Nanobody substitutions against a Eubacteriales metallophosphoesterase

The binder covers a patch of strands and adjoining loops on a metallophosphoesterase family protein from Eubacteriales, where acidic side chains lie beside a few hydrophobic ones. All structures and outcomes here are computed predictions, and none has been tested experimentally.

The target sequence, which may be one domain of the protein, is: MRLGVISDTHGVLRDEVIEKLKGCDYIIHAGDVGGKEIIDKLEGITKTFVVRGNNDKDQWGLTLPEYKEIEMDEVLIYFVHNKADIPKDLKEVDLVIYGHSHKFSNEKIDNIVYLNYMI

The starting nanobody is: QVQLVESGGGLVQTGGSLRLSCAASGRLDDNDAIGWFRQAPGKEREFVSSIRFRGDRLFYANSVKGRFTISRDNAKNTVYLQMNSLKAEDTAVYYCAALVNSKVYDNDPSSFDYWGQGTQVTVSS

Numbering is sequential along each chain and follows no antibody scheme. The binder's CDR2 faces the target's Glu69, Glu71, Glu74, Leu76 and Glu92. Its CDR3 makes backbone hydrogen bonds with Glu71 and Asp73 and reaches Tyr26, Phe49, Lys68, Ile70 and Met72. Each variant is built on and compared with the template, the best design up to that point.

The first variant combines R52Q and F59I in CDR2. The binder's Arg52 lies against the target's Glu71 in a salt bridge, and Phe59 rests on the target's Glu69 and Leu76. Predicted binding under these substitutions is greatly impaired, and the template stays. The binder cannot be placed reliably on the target. Glutamine lacks the charge to pair with Glu71, a plausible cause, though the loss of the ring at 59 may contribute.

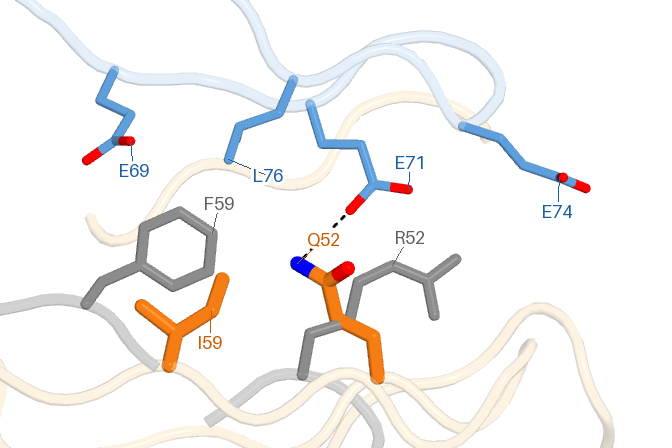
R52Q and F59I near target Glu69, Glu71, Glu74 and Leu76, with old side chains gray, new ones orange and target residues blue. The close-ups each come from a single predicted structure, whose polar contacts are dashed; the text counts only contacts that most of the models share.

D32S in CDR1 and L99K in CDR3 replace binder residues that have no stable contact with the target. If both are introduced, binding is expected to improve, and this variant becomes the template. Neither new residue makes a lasting contact, so the interface offers no direct explanation. Together they make the binder more positive, which may suit an acidic surface, or they may alter how the loops sit.

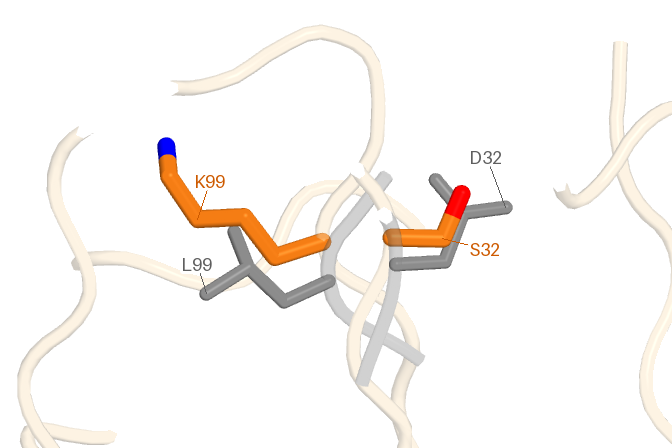
D32S and L99K, with no target residue close enough to be drawn.

L58T changes a CDR2 residue without a steady target contact, while D108G changes a CDR3 residue that grazes the target's Lys68. The computed result is weaker binding, so neither is kept. Neither new residue engages the target. The binder's Arg57 gains a salt bridge with target Asp94, and Phe59 leaves Glu69. Glycine may make CDR3 too flexible, but its effect cannot be separated from that of the threonine.

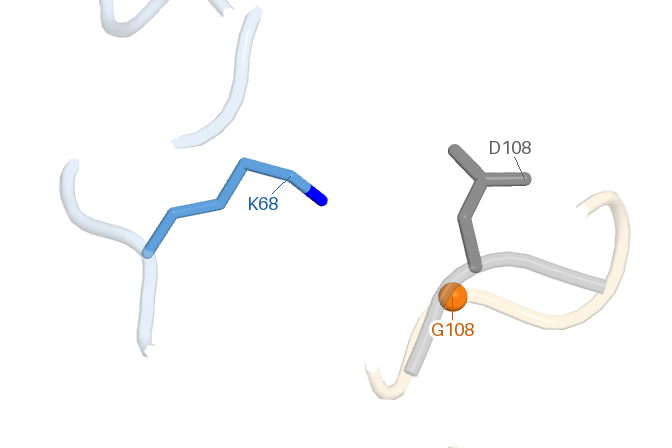
D108G beside target Lys68.

R54K and D108N alter the binder's Arg54, which lies against the target's Glu74 in a salt bridge, and Asp108 at the fringe of Lys68. Predicted affinity stands about level with that of the template, which is retained. Lys54 reproduces both the packing and the salt bridge, suggesting that either long, positive side chain serves here. Asn108 loses the faint contact with Lys68 at little apparent cost.

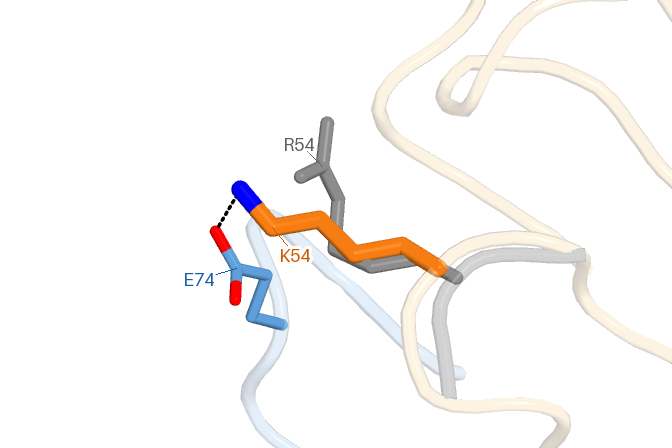
R54K beside target Glu74.

R54Y removes the binder's charge opposite target Glu74. It comes with Y105R, at a tyrosine that leans on the target's Glu71 and hydrogen bonds to it backbone to backbone. Modelled binding is severely impaired, and the variant is dropped. No dependable binding arrangement emerges. Tyrosine cannot form the salt bridge that both arginine and lysine make at 54, and arginine at 105 may support the backbone pairing less well than a ring. Either could be responsible.

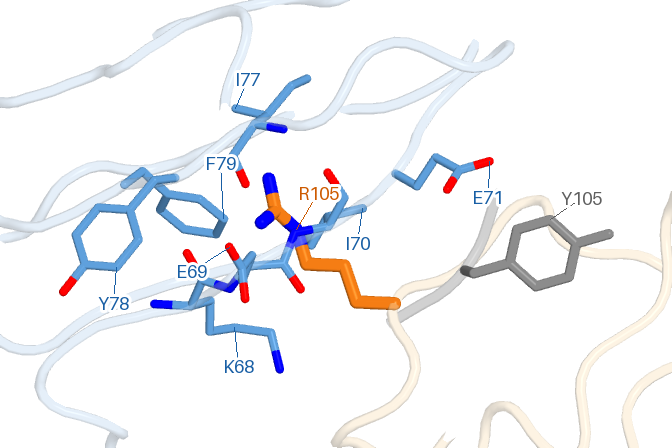
Y105R, with the variant laid onto the earlier design's pose, near target Lys68 through Glu71 and Ile77 through Phe79.

D106E lengthens a binder residue that touches the target's Phe49 and forms a salt bridge with Lys68, and D108Y replaces the aspartate that brushes the same lysine. With both introduced, binding is expected to stay about the same, and the template is unchanged. Glu106 keeps the salt bridge and rests on target Ile70 instead of Phe49, while Tyr108 only skims Tyr67. The binder's Arg57 gains Asp94 and Phe59 loses Glu69. Position 106 appears to accept either length of acid.

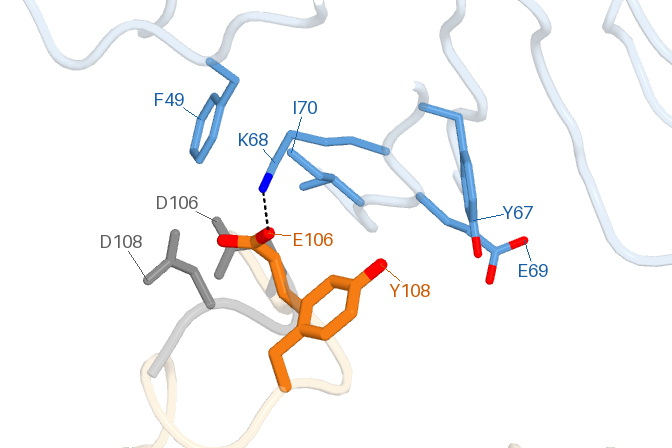
D106E and D108Y near target Phe49, Tyr67, Lys68, Glu69 and Ile70.

R57Y and F59Y put two tyrosines into CDR2. In the template, Arg57 forms salt bridges with the target's Glu71 and Glu92 and lies on Leu76, while Phe59 covers Glu69 and Leu76. The calculation gives much weaker binding, and both are discarded. The binder's position becomes uncertain. Losing an arginine that pairs with two acids seems the greater disturbance, although the added hydroxyl at 59 is not tested alone.

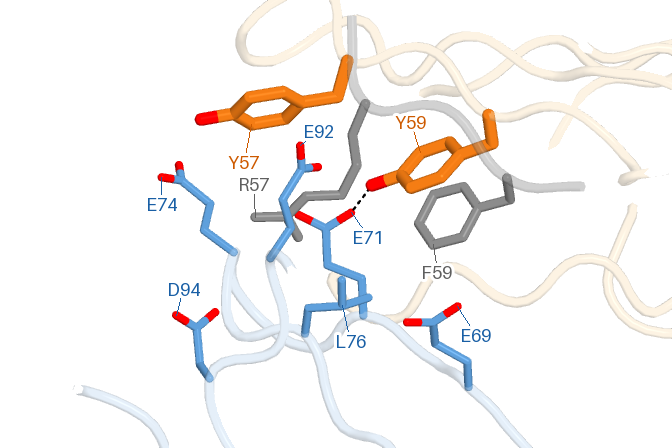
R57Y and F59Y near target Glu69, Glu71, Glu74, Leu76, Glu92 and Asp94.

R52Y and F59M replace the binder's Arg52, a salt bridge partner of target Glu71, and the ring over Glu69 and Leu76. Predicted affinity falls far below that of the template, which stays. There is no trustworthy bound structure to inspect. Methionine keeps position 59 hydrophobic, but tyrosine leaves 52 neutral, as glutamine does. The missing charge is a reasonable suspect, though position 59 changes in both variants too.

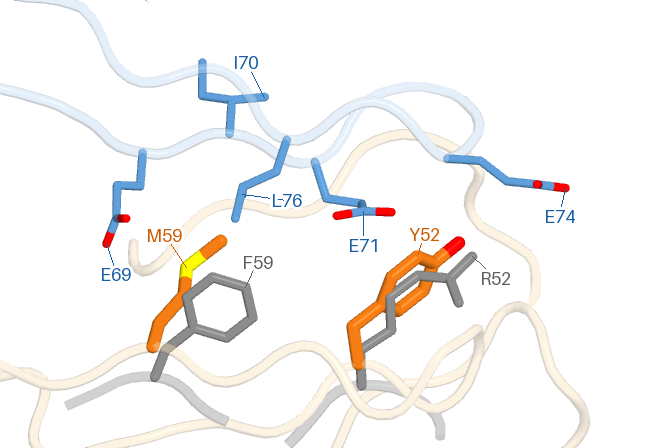
R52Y and F59M near target Glu69, Ile70, Glu71, Glu74 and Leu76.

G55R adds a side chain at a CDR2 position with no stable target contact, and D108G again removes the aspartate near target Lys68. Predicted binding is impaired, and neither substitution goes forward. Arg55 does form a salt bridge with the target's Glu74, while Gly108 makes no steady contact. Both variants with Gly108 fare worse, whereas those with asparagine or tyrosine hold level, which hints that CDR3 benefits from a side chain here. Gly55 may also allow a turn that arginine strains.

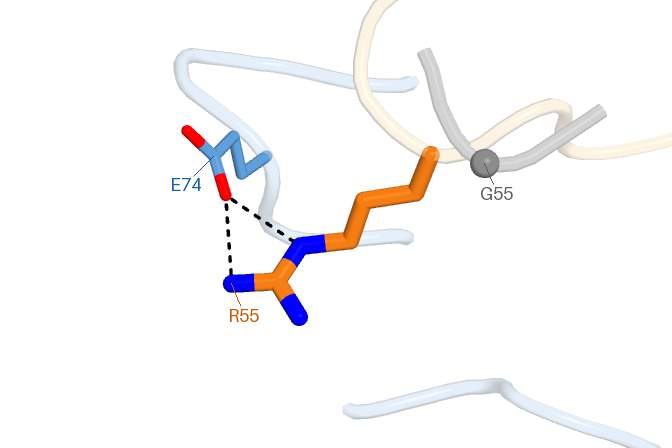
G55R beside target Glu74.

R52K shortens the binder's positive side chain at target Glu71, and N107K changes a CDR3 residue with no lasting contact. If these are introduced, binding is expected to weaken, so the template stands. Lys52 touches Glu71 without forming the salt bridge, and Lys107 pairs with the target's Glu69. Meanwhile, the binder's Phe59 loses Glu69 and Arg57 trades Glu92 for Asp94. Arginine's broad guanidinium group may reach Glu71 in a way lysine cannot, though N107K could share the blame.

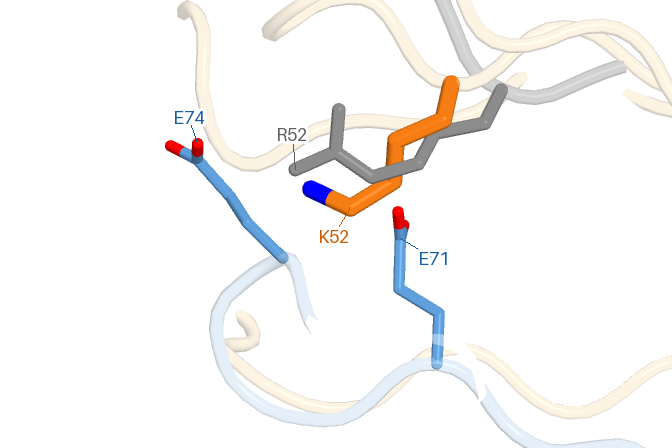
R52K near target Glu71 and Glu74.

R52Y returns, this time with N107G, replacing the arginine paired with target Glu71 and an asparagine that has no steady partner. Computed binding is much weaker, and the variant is set aside. The binder again lacks a well-defined placement. Because Phe59 is intact here, the result strengthens the case that Arg52 matters, although glycine could also loosen CDR3.

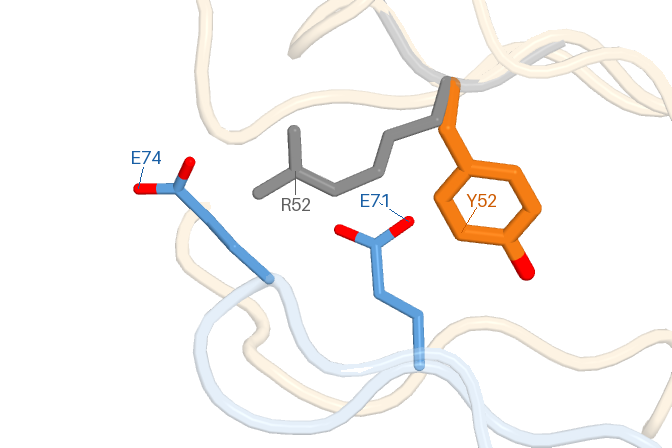
R52Y, with the variant laid onto the earlier design's pose, near target Glu71 and Glu74.

V104W and D106P both fall in CDR3. The binder's Val104 sits on the target's Tyr26, Phe49 and Met72, while Asp106 touches Phe49 and pairs with Lys68. Modelled affinity stands far below that of the template, and the pair is rejected. No reliable complex is obtained. Proline removes the charge and restricts the backbone next to the hydrogen bonding at 105, and tryptophan adds considerable bulk. This variant alone cannot distinguish those effects.

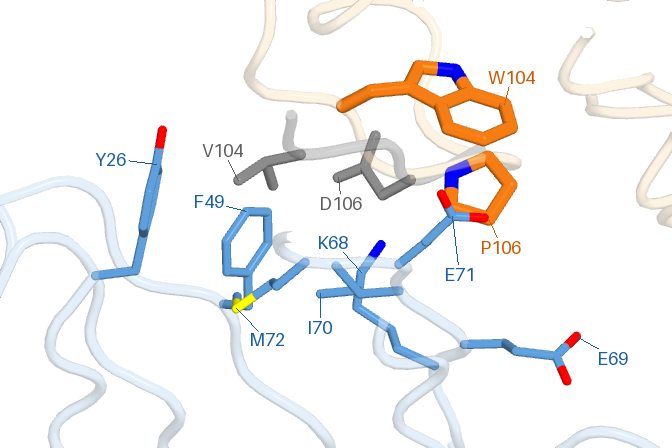
V104W and D106P, with the variant laid onto the earlier design's pose, near target Tyr26, Phe49 and Lys68 through Met72.

V104W is next paired with F59P, replacing the valine on target Tyr26, Phe49 and Met72 and the ring on Glu69 and Leu76. Predicted binding is improved, and the variant becomes the template. Trp104 spreads across the target's Tyr26, Lys47, Phe49 and Ile70, while Pro59 has no stable contact. The binder's Arg57 exchanges Glu92 for Asp94 and hydrogen bonds to the Glu74 backbone. Arg54 and Lys103 lose their packing on target Glu74 and Asp73, respectively.

The broad indole ring probably drives the gain by covering more hydrophobic surface than valine. Its acceptance here points to D106P as the trouble in the preceding variant. Likewise, Phe59 proves dispensable in this setting, which shifts suspicion for the earlier CDR2 losses toward positions 52 and 57.

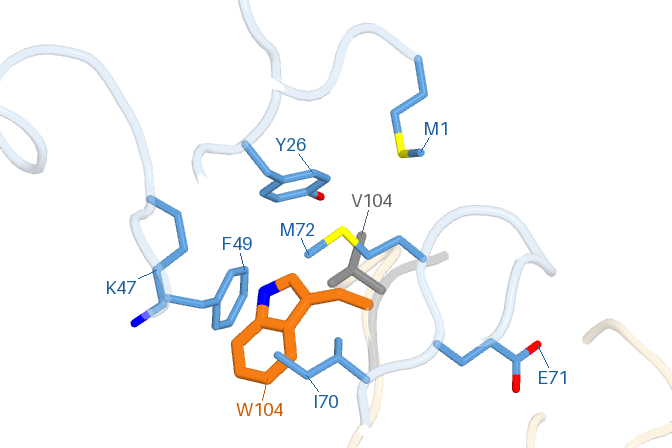
V104W among target Met1, Tyr26, Lys47, Phe49, Ile70, Glu71 and Met72.

P59F restores the ring in place of a proline that makes no steady contact, and Y105F removes the hydroxyl from the binder residue whose backbone bonds to target Glu71. With both introduced, binding is expected to improve, and they enter the template. Phe59 rests on the target's Leu76, and Phe105 keeps the backbone bond. Trp104 now also reaches Met72, Arg54 packs on Glu74 again, and Arg52 loses its packing on Glu71. Recovered hydrophobic contact may explain the gain, so Y105F could be helpful or merely tolerated.

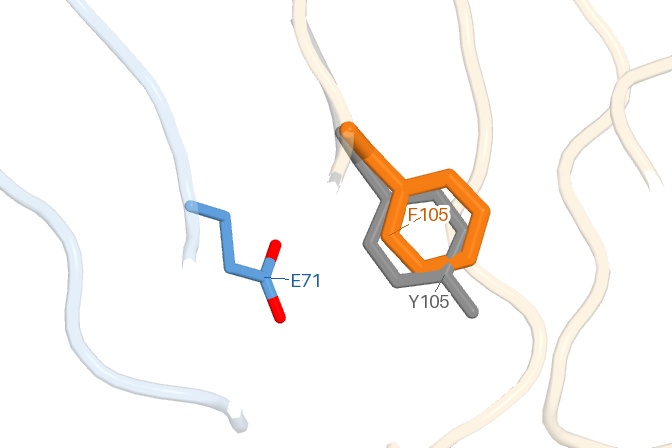
Y105F beside target Glu71.

R57K and D106Y alter the binder's Arg57, now bridging target Glu71 and Asp94, and Asp106, which pairs with Lys68 and touches Ile70. The computed outcome is far weaker binding, and the template is kept. Lys57 holds Asp94 and lies on Leu76 but misses Glu71. Tyr106 rests on Lys68 and Ile70 with no charge to offer. The binder's Arg52, Phe59 and Phe105 all gain packing on Glu71, which apparently cannot make up for the lost salt bridges.

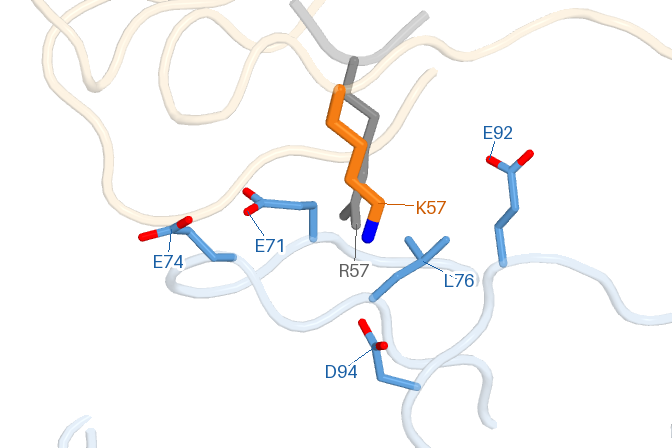
R57K near target Glu71, Glu74, Leu76, Glu92 and Asp94.

R57N and D106E revisit the same binder residues, the arginine between target Glu71 and Asp94 and the aspartate at Lys68 and Ile70. Predicted affinity lies far below that of the template, so neither is adopted. Glu106 preserves both contacts, but Asn57 only grazes Glu71, on which Arg52 gains packing. Since D106E is tolerated on an earlier template, the short, neutral side chain at 57 is the likely cause.

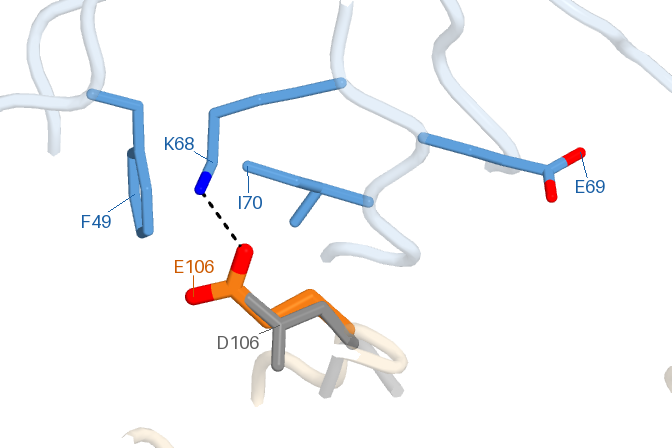
D106E near target Phe49, Lys68, Glu69 and Ile70.

F59K and W104Y replace the binder's ring on target Leu76 and its tryptophan on Tyr26, Lys47, Phe49, Ile70 and Met72. Modelled binding is greatly impaired, and the template remains. Tyr104 touches the same residues as tryptophan, and Lys59 leaves Leu76 for a salt bridge with the target's Glu69. Arg57 loses Asp94, while Arg52 gains packing on Glu71. The smaller ring may cover its patch less fully, or the lysine may disturb nearby Arg57, but the contacts do not settle which.

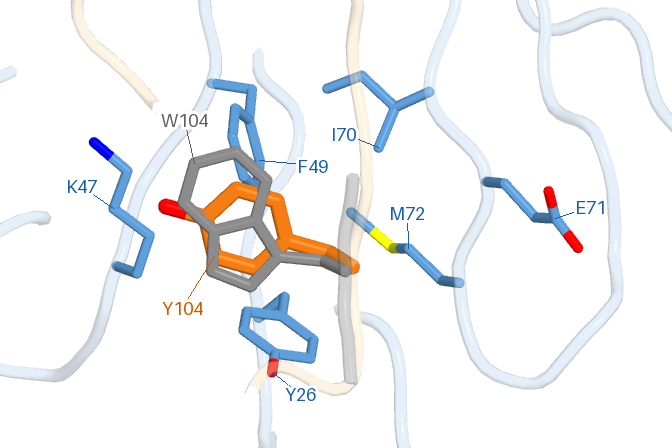
W104Y among target Tyr26, Lys47, Phe49, Ile70, Glu71 and Met72.

The best design overall carries D32S, L99K, V104W and Y105F, with Phe59 restored. It is predicted to bind far better than the starting nanobody, with moderate confidence in the modelled interface.

Its sequence is: QVQLVESGGGLVQTGGSLRLSCAASGRLDDNSAIGWFRQAPGKEREFVSSIRFRGDRLFYANSVKGRFTISRDNAKNTVYLQMNSLKAEDTAVYYCAAKVNSKWFDNDPSSFDYWGQGTQVTVSS

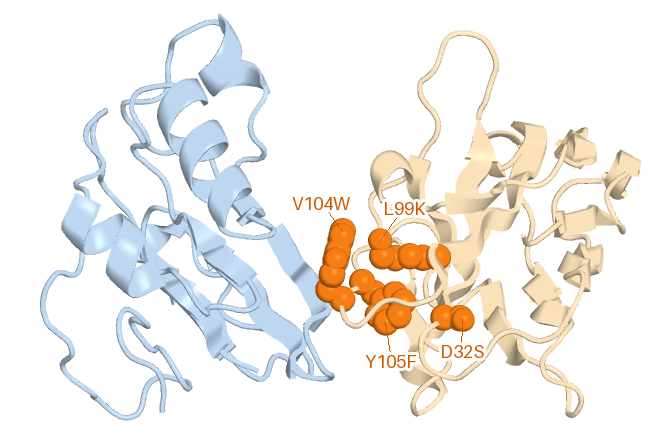
The final complex, with the target pale blue, the binder pale orange and side chains that differ from the start as orange spheres.

For the target's acidic patch, the predictions favor arginine at binder position 52 against Glu71 and at 57 between Glu71 and Asp94. Position 54 takes arginine or lysine toward Glu74, and phenylalanine at 59 usefully covers Leu76. In CDR3, they favor tryptophan at 104 over the target's Tyr26, Lys47, Phe49, Ile70 and Met72, an aromatic residue at 105, and an acid at 106 facing Lys68. The backbone hydrogen bonds from binder positions 103 and 105 to Asp73 and Glu71 are worth preserving, as is the Ser32 and Lys99 pair outside the interface.

The predictions disfavor replacing Arg52 or Arg57, even with lysine, removing the acid at 106, and placing glycine at 108, although each of these inferences rests on paired substitutions. Extra salt bridges from binder positions 55, 59 or 107 appear only in variants predicted to bind more weakly, so keeping the existing charge pairs and covering the hydrophobic patch looks more promising than adding new ones.